# Editing a helical minibinder against a DinB-like protein

The target was a DinB-like domain-containing protein from a Chloroflexota bacterium. Its binding site combined a helical surface, rich in histidines and aromatic side chains, with neighbouring loops.

Target sequence: MGADDFRARLSEARATLAATISKAEQQWVLGTEAKWGPRKIAEHVIADENYFANAVAAALQANGLEQQNIEAVEPQHALQLLEEMAVATDRIYGYIEDGDIDKLADIPAGQGFEQTIGGTVDFAVWHLMDHSKQISEYLNTK

Starting binder, 66 residues: QRDAARLSREELRELFASAEEEAKHLSPEGARRLYERMREVADGSKYPDEAELMLDLIRSEVPGVQ

A model of the two together, with the target as the first chain:
């Protein structure tokens, strides 16, 4: 599995998140600091796309993205921000070559993700899918 | 008693890695309480985005926590 597959894997995971966000309008503003609702979950996962791409950029010794404030007052706004983040981060992921996959990356250890460029992408894909489940479970509670 | 805002990035990572391993060996109730304590650490840390990411890793070990 080569570096060219990374953006496709991320795109598929982002599409899953987008579909979930699209269902969240009536519950968007719900939640607390102790138990996040759909808006806060979406803002968190979209912001972390910036984090993962910058970990890859640093490992490639390339320029990263400016940190952005993610405020998604409604689901359609979150969908727009997710698309903008996808365009921005895919530029960085497009620099990855097969020889870069095993380069060390400065990410937290855990869940068996290797601390490499490849492991960072695996983590980012998992993170999108995990929070998609989190939002879906929130939408299914009473 | 050490304030979470005083933890270095490396100290924070070590604390969260230890908590993730511990959660695997606790009862569901014990793991839930550990998750709640680590949420307080994450909320108090000066690396909030990274701490939330490490908290996501712990959450996956704890059945029934969202």
């Amino acid at each position: 599995m080569g570096a060219d597959d990374f953006r496709a894997r991320l795109s598929e995971a982002r599409a899953t998140l987008a579909a979930t966000i699209s269902k969240a309008e009536q519950q968007w503003v719900l939640g607390t600091e102790a138990k996040w609702g759909p808006r806060k979950i979406a803002e968190h996962v979209i912001a972390d796309e910036n984090y993962f791409a910058n970990a890859v950029a640093a490992a490639l010794q390339a320029n990263g993205l400016e940190q952005q404030n993610i405020e998604a007052v409604e689901p359609q706004h979150a969908l727009q921000l997710l698309e903008e983040m996808a365009v921005a981060t895919d530029r960085i992921y497009g620099y990855i070559e097969d020889g870069d996959i095993d380069k060390l990356a400065d990410i937290p250890a855990g869940q068996g993700f290797e601390q490499t460029i490849g492991g960072t992408v695996d983590f980012a894909v998992w993170h999108l899918m995990d929070h998609s489940k989190q939002i879906s479970e929130y939408l299914n509670t009473k | 008693q050490r304030d979470a805002a005083r933890l270095s990035r490396e100290e924070l990572r070590e604390l969260f890695a230890s908590a993730e391993e511990e959660a695997k060996h606790l009862s569901p109730e014990g793991a839930r309480r550990l998750y709640e304590r680590m949420r307080e650490v994450a909320d108090g840390s000066k690396y909030p985005d990274e701490a939330e990411l490490m908290l996501d890793l712990i959450r996956s070990e704890v059945p029934g926590v969202q």

On the target, H44, H127 and H131 lay near the aromatics Y51, F52, F123 and W126 and the acids D48 and D130. Loops at E33–W36 and D106–G112 bordered them. The starting binder placed helix 3 against the helical surface and helix 1 along the D106 loop.

None of these binders was made or assayed, so all structures and binding outcomes are computed predictions. Each mutant was built from, and compared with, the best design at that point, called the parent.

## L57T

Relative to the parent, L57T gave an equivalent predicted binder. In helix 3, L57 had rested against target G110, Q111, F113, F123 and W126. The smaller threonine lost F113, kept the rest and added a backbone hydrogen bond to Q111. Leucine's full bulk therefore seemed unnecessary, but with no gain the edit was not kept.

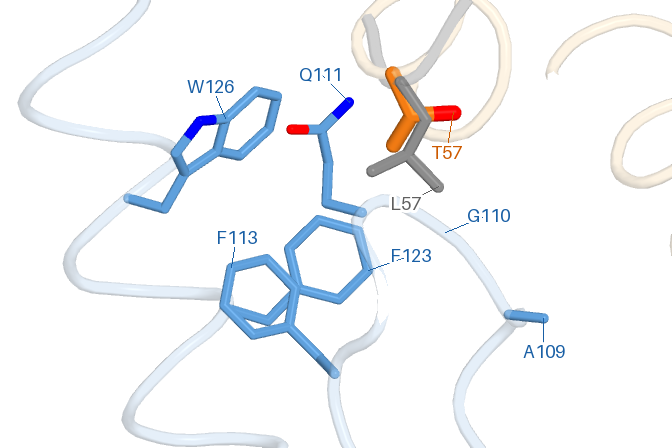
L57T beside target Q111, F113, F123 and W126, with the old side chain gray, the new one orange and target residues blue. In every panel, a dashed line is a polar contact in that particular model; the description keeps to bonds found in a majority of the models.

## E20R, K24R and M54Q

With E20R, K24R and M54Q, the modelled association deteriorated sharply. In the parent, E20 in helix 1 hydrogen-bonded to the backbone of target Q111, K24 made no lasting contact, and M54 in helix 3 lay against target P108. The mutant could not be placed reliably. Reversing a charge or making a nonpolar contact polar might have been responsible, but the edits could not be separated, and all were dropped.

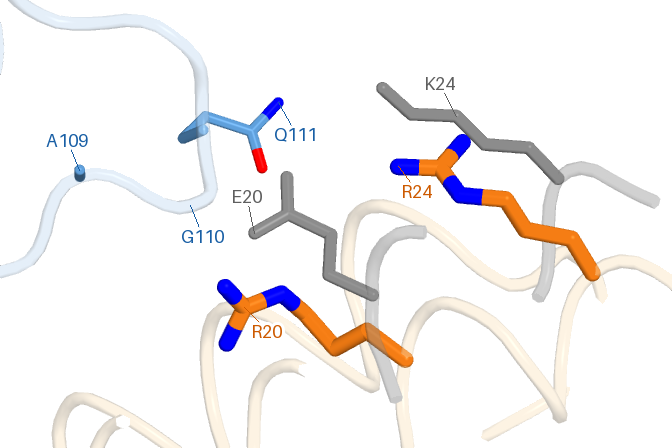
E20R and K24R with target A109, G110 and Q111.

## D49Q

D49Q gave what was likely a better binder than the parent, according to the prediction. D49, in helix 3, had only grazed target D48 and Q67. Glutamine hydrogen-bonded to target D48 and the backbone of A47, and packed against Y51. A longer, neutral amide probably helped by replacing repulsion between carboxylates with a donor that could reach the target. This mutant became the parent.

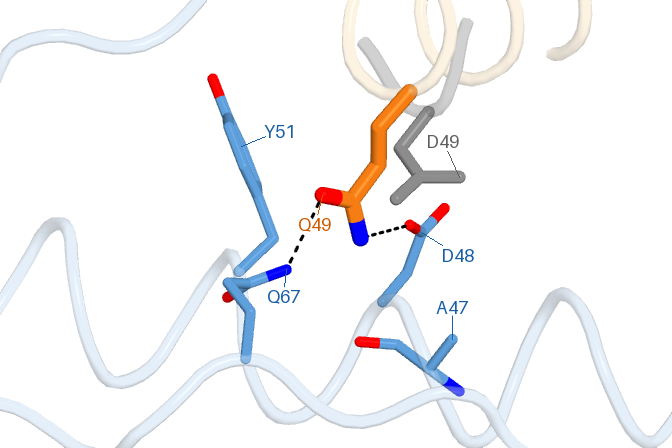
D49Q with target A47, D48, Y51 and Q67.

## E20F

On this prediction, E20F made binding stronger. Glutamate had touched target G110 and hydrogen-bonded to the Q111 backbone, whereas phenylalanine lay against Q111. Elsewhere, binder A17 gained packing with target G110, and binder E50 with target Y51, while binder L53 exchanged target P108 and F123 for D48. The ring may have covered the loop better and let the helices settle slightly differently. E20F was carried forward.

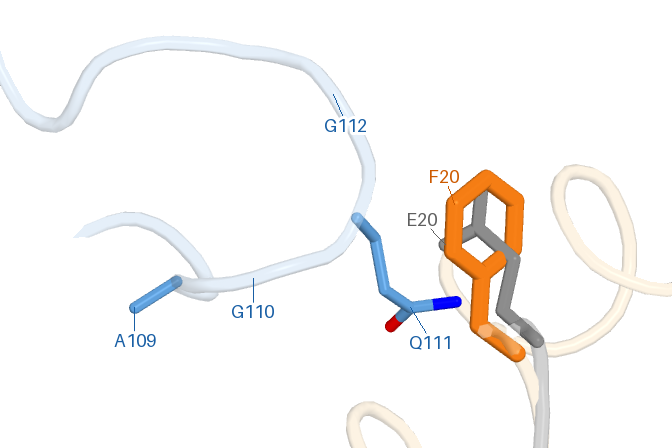
E20F with target A109, G110, Q111 and G112.

## R9K, Q49N and L57W

Benchmarked against the parent, the mutant with R9K, Q49N and L57W ranked far lower for predicted binding. K9 in helix 1 preserved the salt bridge to target D106. The shorter N49 lost glutamine's contacts with target A47, D48 and Y51, and merely brushed Q67. W57 gave up target F113 and spread onto P108, A109 and G110, while packing by binder R13, A17 and E50 diminished. Short reach at 49 and crowding at 57 were both plausible causes, though neither was isolated. The parent stayed.

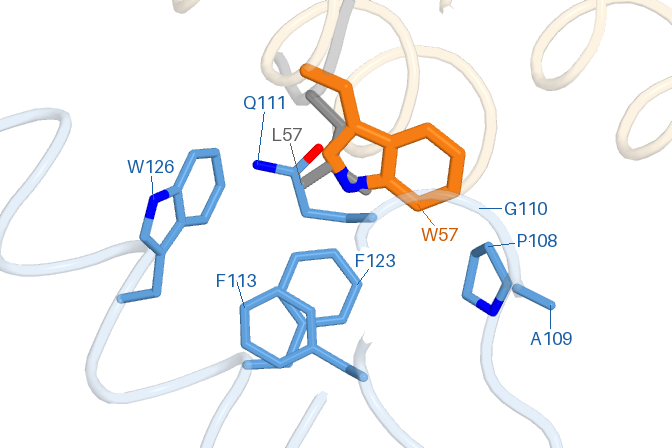
L57W with target P108–Q111, F113, F123 and W126.

## D43K, E52F and L57P

For computed binding, the combination of D43K, E52F and L57P was beneficial. In helix 2, position 43 went from no steady contact to a glancing one with target E33. In helix 3, binder F52 kept the glutamate's packing against target W36 but not H44, and P57 kept target Q111 and W126 but not F113 or F123.

Binder R39 gained hydrogen bonds to the target backbone at E33 and A34, and binder L53 regained target F123, although binder R13 and Q49 lost some contacts. Removing negative charge near an acidic site may have let helix 2 engage. No single edit could be credited, and all three entered the parent.

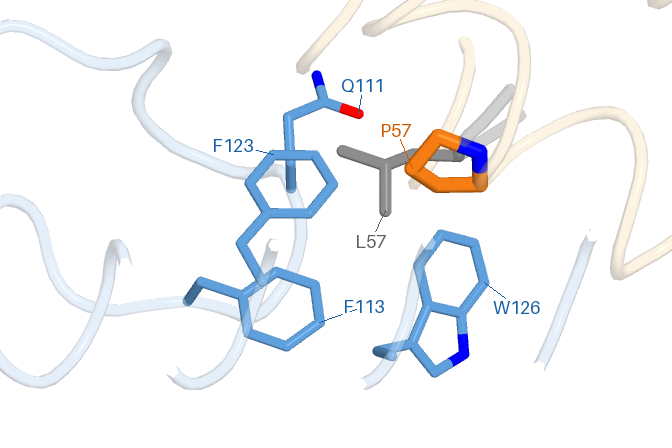
L57P with target Q111, F113, F123 and W126.

## R32Q, L53I and G64A

Compared with the parent, R32Q, L53I and G64A produced an equivalent binder in the model. Position 32 in helix 2 and position 64 in the tail had no steady target contact before or after. Like leucine, I53 sat against target Y51, F52 and F123, though it traded H127 for D48. This aromatic patch appeared to accept either branched hydrophobic residue. The edits were not retained.

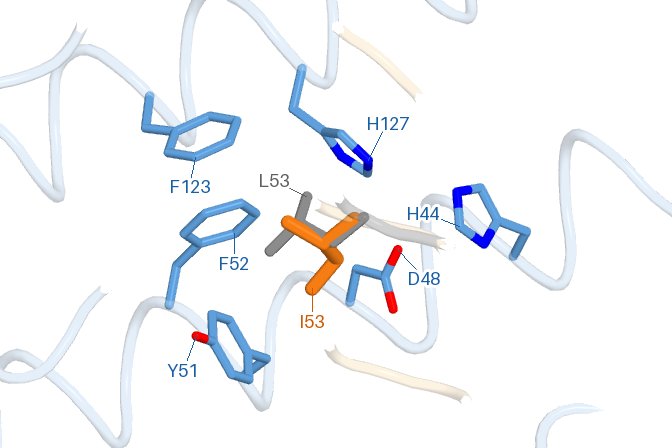
L53I with target D48, Y51, F52, F123 and H127.

## R9Y, R39A and G64Q

With R9Y, R39A and G64Q, the predicted association deteriorated greatly. Y9 lost the salt bridge to target D106 and scarcely reached Y51. Alanine at 39 removed the hydrogen bonds to the target's E33 and A34 backbone, along with packing against A34 and W36. Q64 made marginal contact with target E137, and binder R13 gained a hydrogen bond to the target's I107 backbone. Losing either arginine, or both, probably explained the drop, and the mutant was discarded.

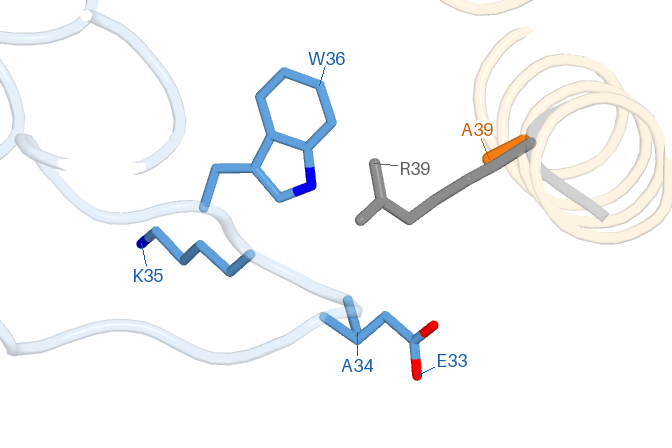
R39A with target E33, A34, K35 and W36.

## K43P

K43P was predicted to give a much poorer binder than the parent. K43 had only skimmed target E33, yet the mutant had no dependable binding pose. Losing so slight a contact hardly explained that. Proline lacks a backbone NH and restricts backbone geometry, so it may have distorted helix 2, even though helix 3 had accommodated one at 57. Lysine stayed.

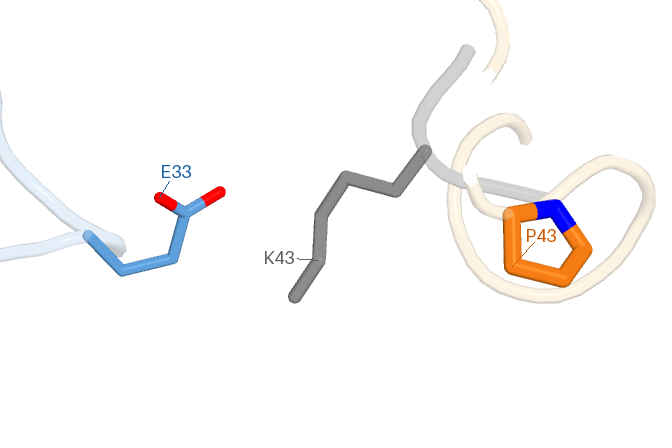
K43P near target E33, with the mutant laid onto the parent's pose.

## R39K

In this calculation, R39K left binding about the same. Lysine kept the hydrogen bond to the backbone of target A34 but lost the one to E33 and the packing against A34 and W36. A long, positively charged donor seemed sufficient at this loop, even without arginine's broader set of contacts. The parent kept R39.

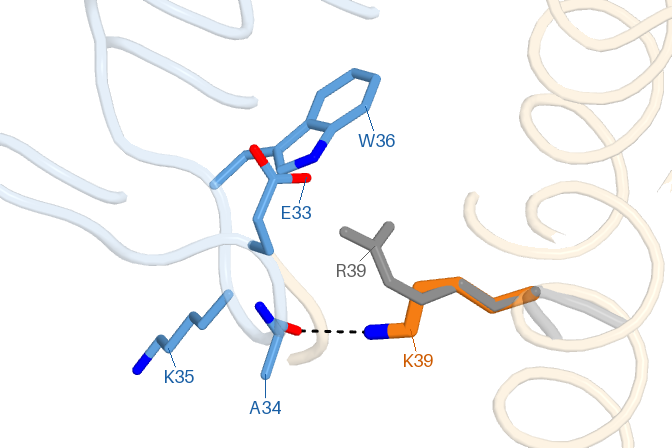
R39K with target E33, A34, K35 and W36.

## D3E, F20E and K43P

Set against the parent, the mutant with D3E, F20E and K43P ranked far lower for modelled binding. D3, near the binder's N terminus, had no stable target contact, F20 had covered target Q111, and K43 had brushed target E33. No trustworthy pose emerged. K43P had been very damaging alone and F20E undid an earlier gain, so the result said little about D3E. None was kept.

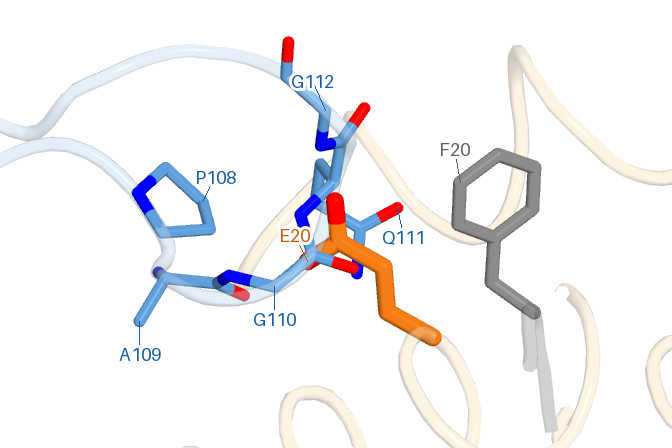
F20E near target P108–G112, with the mutant laid onto the parent's pose.

## F20Y

For predicted binding, F20Y was inconsequential. Tyrosine rested against target Q111 just as phenylalanine had, and its hydroxyl added no hydrogen bond to the target. The shared aromatic ring was probably the useful feature at this position. F20 remained in the parent.

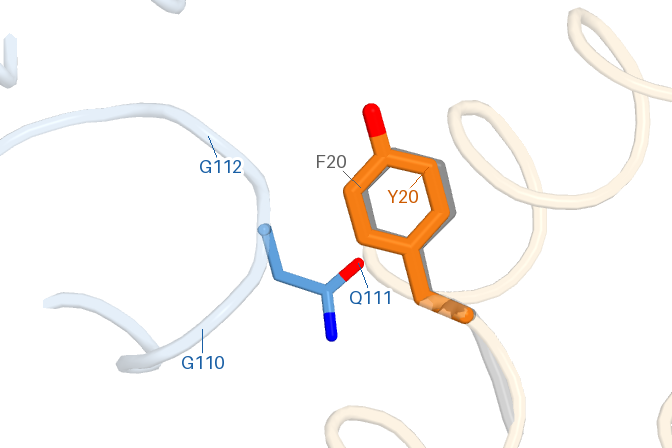
F20Y with target G110, Q111 and G112.

## M54F

Relative to the parent, M54F gave a poorer predicted binder. Methionine had touched both P108 and Q111 of the target, whereas phenylalanine reached only P108. Binder E50 also lost its packing against P108. New contacts, a backbone hydrogen bond between binder F16 and target Q111 and packing of binder L53 against target D48, did not compensate. A flexible chain may have fitted this loop better than a rigid ring, and M54 was retained.

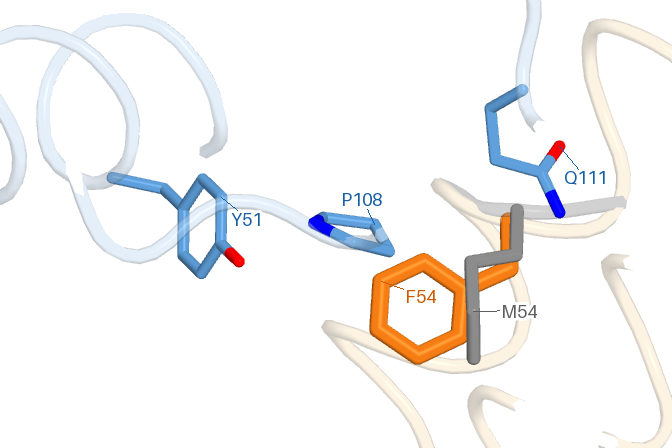
M54F with target Y51, P108 and Q111.

## Q66T

With Q66T, the computed association seemed to hold. In the parent, the binder's last residue made only faint contact with target K35 and Q134. Threonine did likewise and also grazed Y138, consistent with a loose terminus that contributed little. The edit was not carried forward.

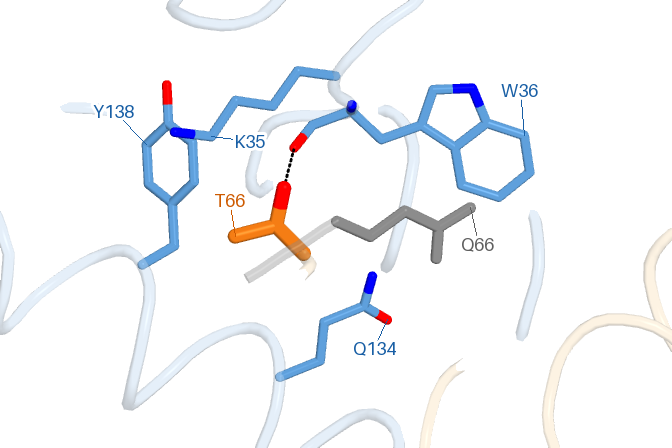
Q66T with target K35, W36, Q134 and Y138.

## A17V, E50I and R59H

A17V, E50I and R59H together were expected to give a far poorer binder than the parent. Before editing, A17 in helix 1 sat against target G110. In helix 3, E50 hydrogen-bonded to target Y51 and packed against it and P108, while R59 formed a salt bridge with target D130 and touched Q134. The mutant's placement was too uncertain to read contacts from. Added bulk at 17 or the loss of either polar interaction could have contributed. The parent was unchanged.

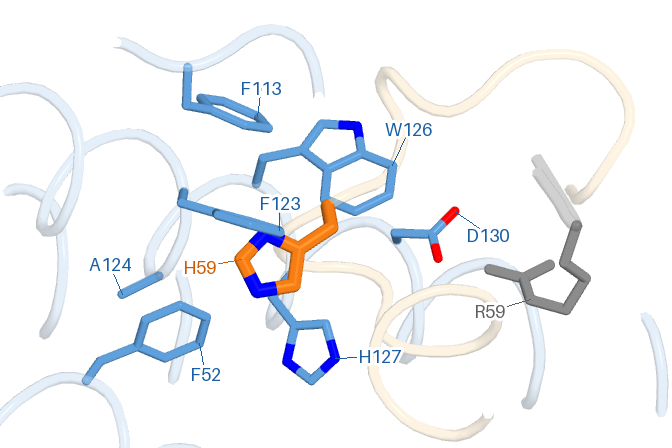
R59H near target W126, H127 and D130, with the mutant laid onto the parent's pose.

## E50K

On this prediction, E50K made binding much weaker. The parent's glutamate hydrogen-bonded to target Y51 and lay against Y51 and P108, but the lysine mutant found no convincing pose. Lysine cannot accept a hydrogen bond from a tyrosine hydroxyl as a carboxylate can, and this local pairing may have mattered more than attraction to the site's acids. The edit was rejected.

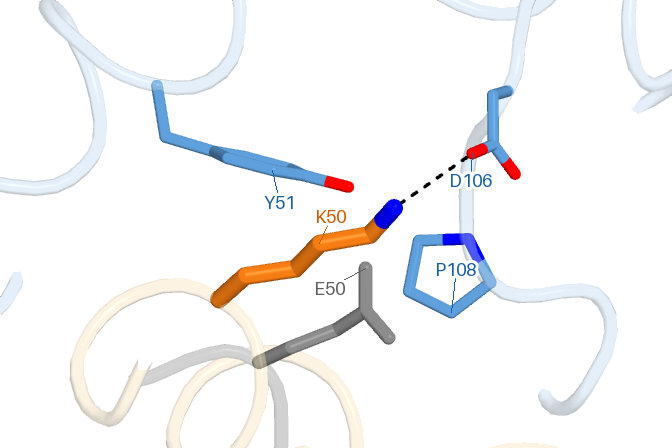
E50K with target Y51, D106 and P108.

## The resulting design: E20F, D43K, D49Q, E52F and L57P

The best design carried E20F, D43K, D49Q, E52F and L57P. It ranked far above the start for predicted binding, and its interface was modelled with confidence.

Final sequence: QRDAARLSREELRELFASAFEEAKHLSPEGARRLYERMREVAKGSKYPQEAFLMLDPIRSEVPGVQ

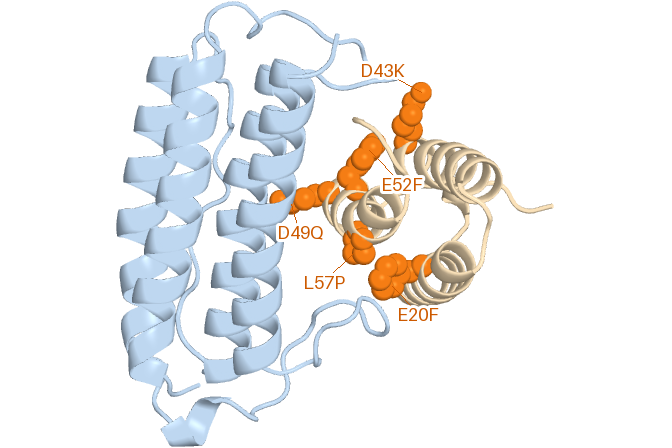
The whole final complex, with the target pale blue, the binder pale orange and side chains that differ from the start as orange spheres.

## What this target wanted from a binder

The predictions favored an interface carried by binder helix 3. Single edits supported a long neutral amide at 49 to reach target A47 and D48, glutamate at 50 for target Y51, and methionine over phenylalanine at 54 against target P108 and Q111. Leucine or isoleucine at 53 suited the aromatic patch, and a compact residue sufficed at 57. Binder F52 met target W36, and binder S60 met target W126. Binder D56 hydrogen-bonded to target H44, H127 and H131 despite nearby acids, but was never varied.

On helix 1, the predictions favored an aromatic ring at 20 against target Q111, with the small A17 beside target G110. Positive side chains lined the edges of the best design: binder R9 and R13 paired with target D106, binder R59 with target D130, and binder R39, for which lysine served about as well, with the backbone of the target's E33–A34 loop.

The clearest things to avoid were proline at 43, lysine at 50 and, less severely, phenylalanine at 54. Shortening 49, placing tryptophan at 57 and removing the positive charges at 9, 39 or 59 also looked risky, although those edits appeared only in combinations.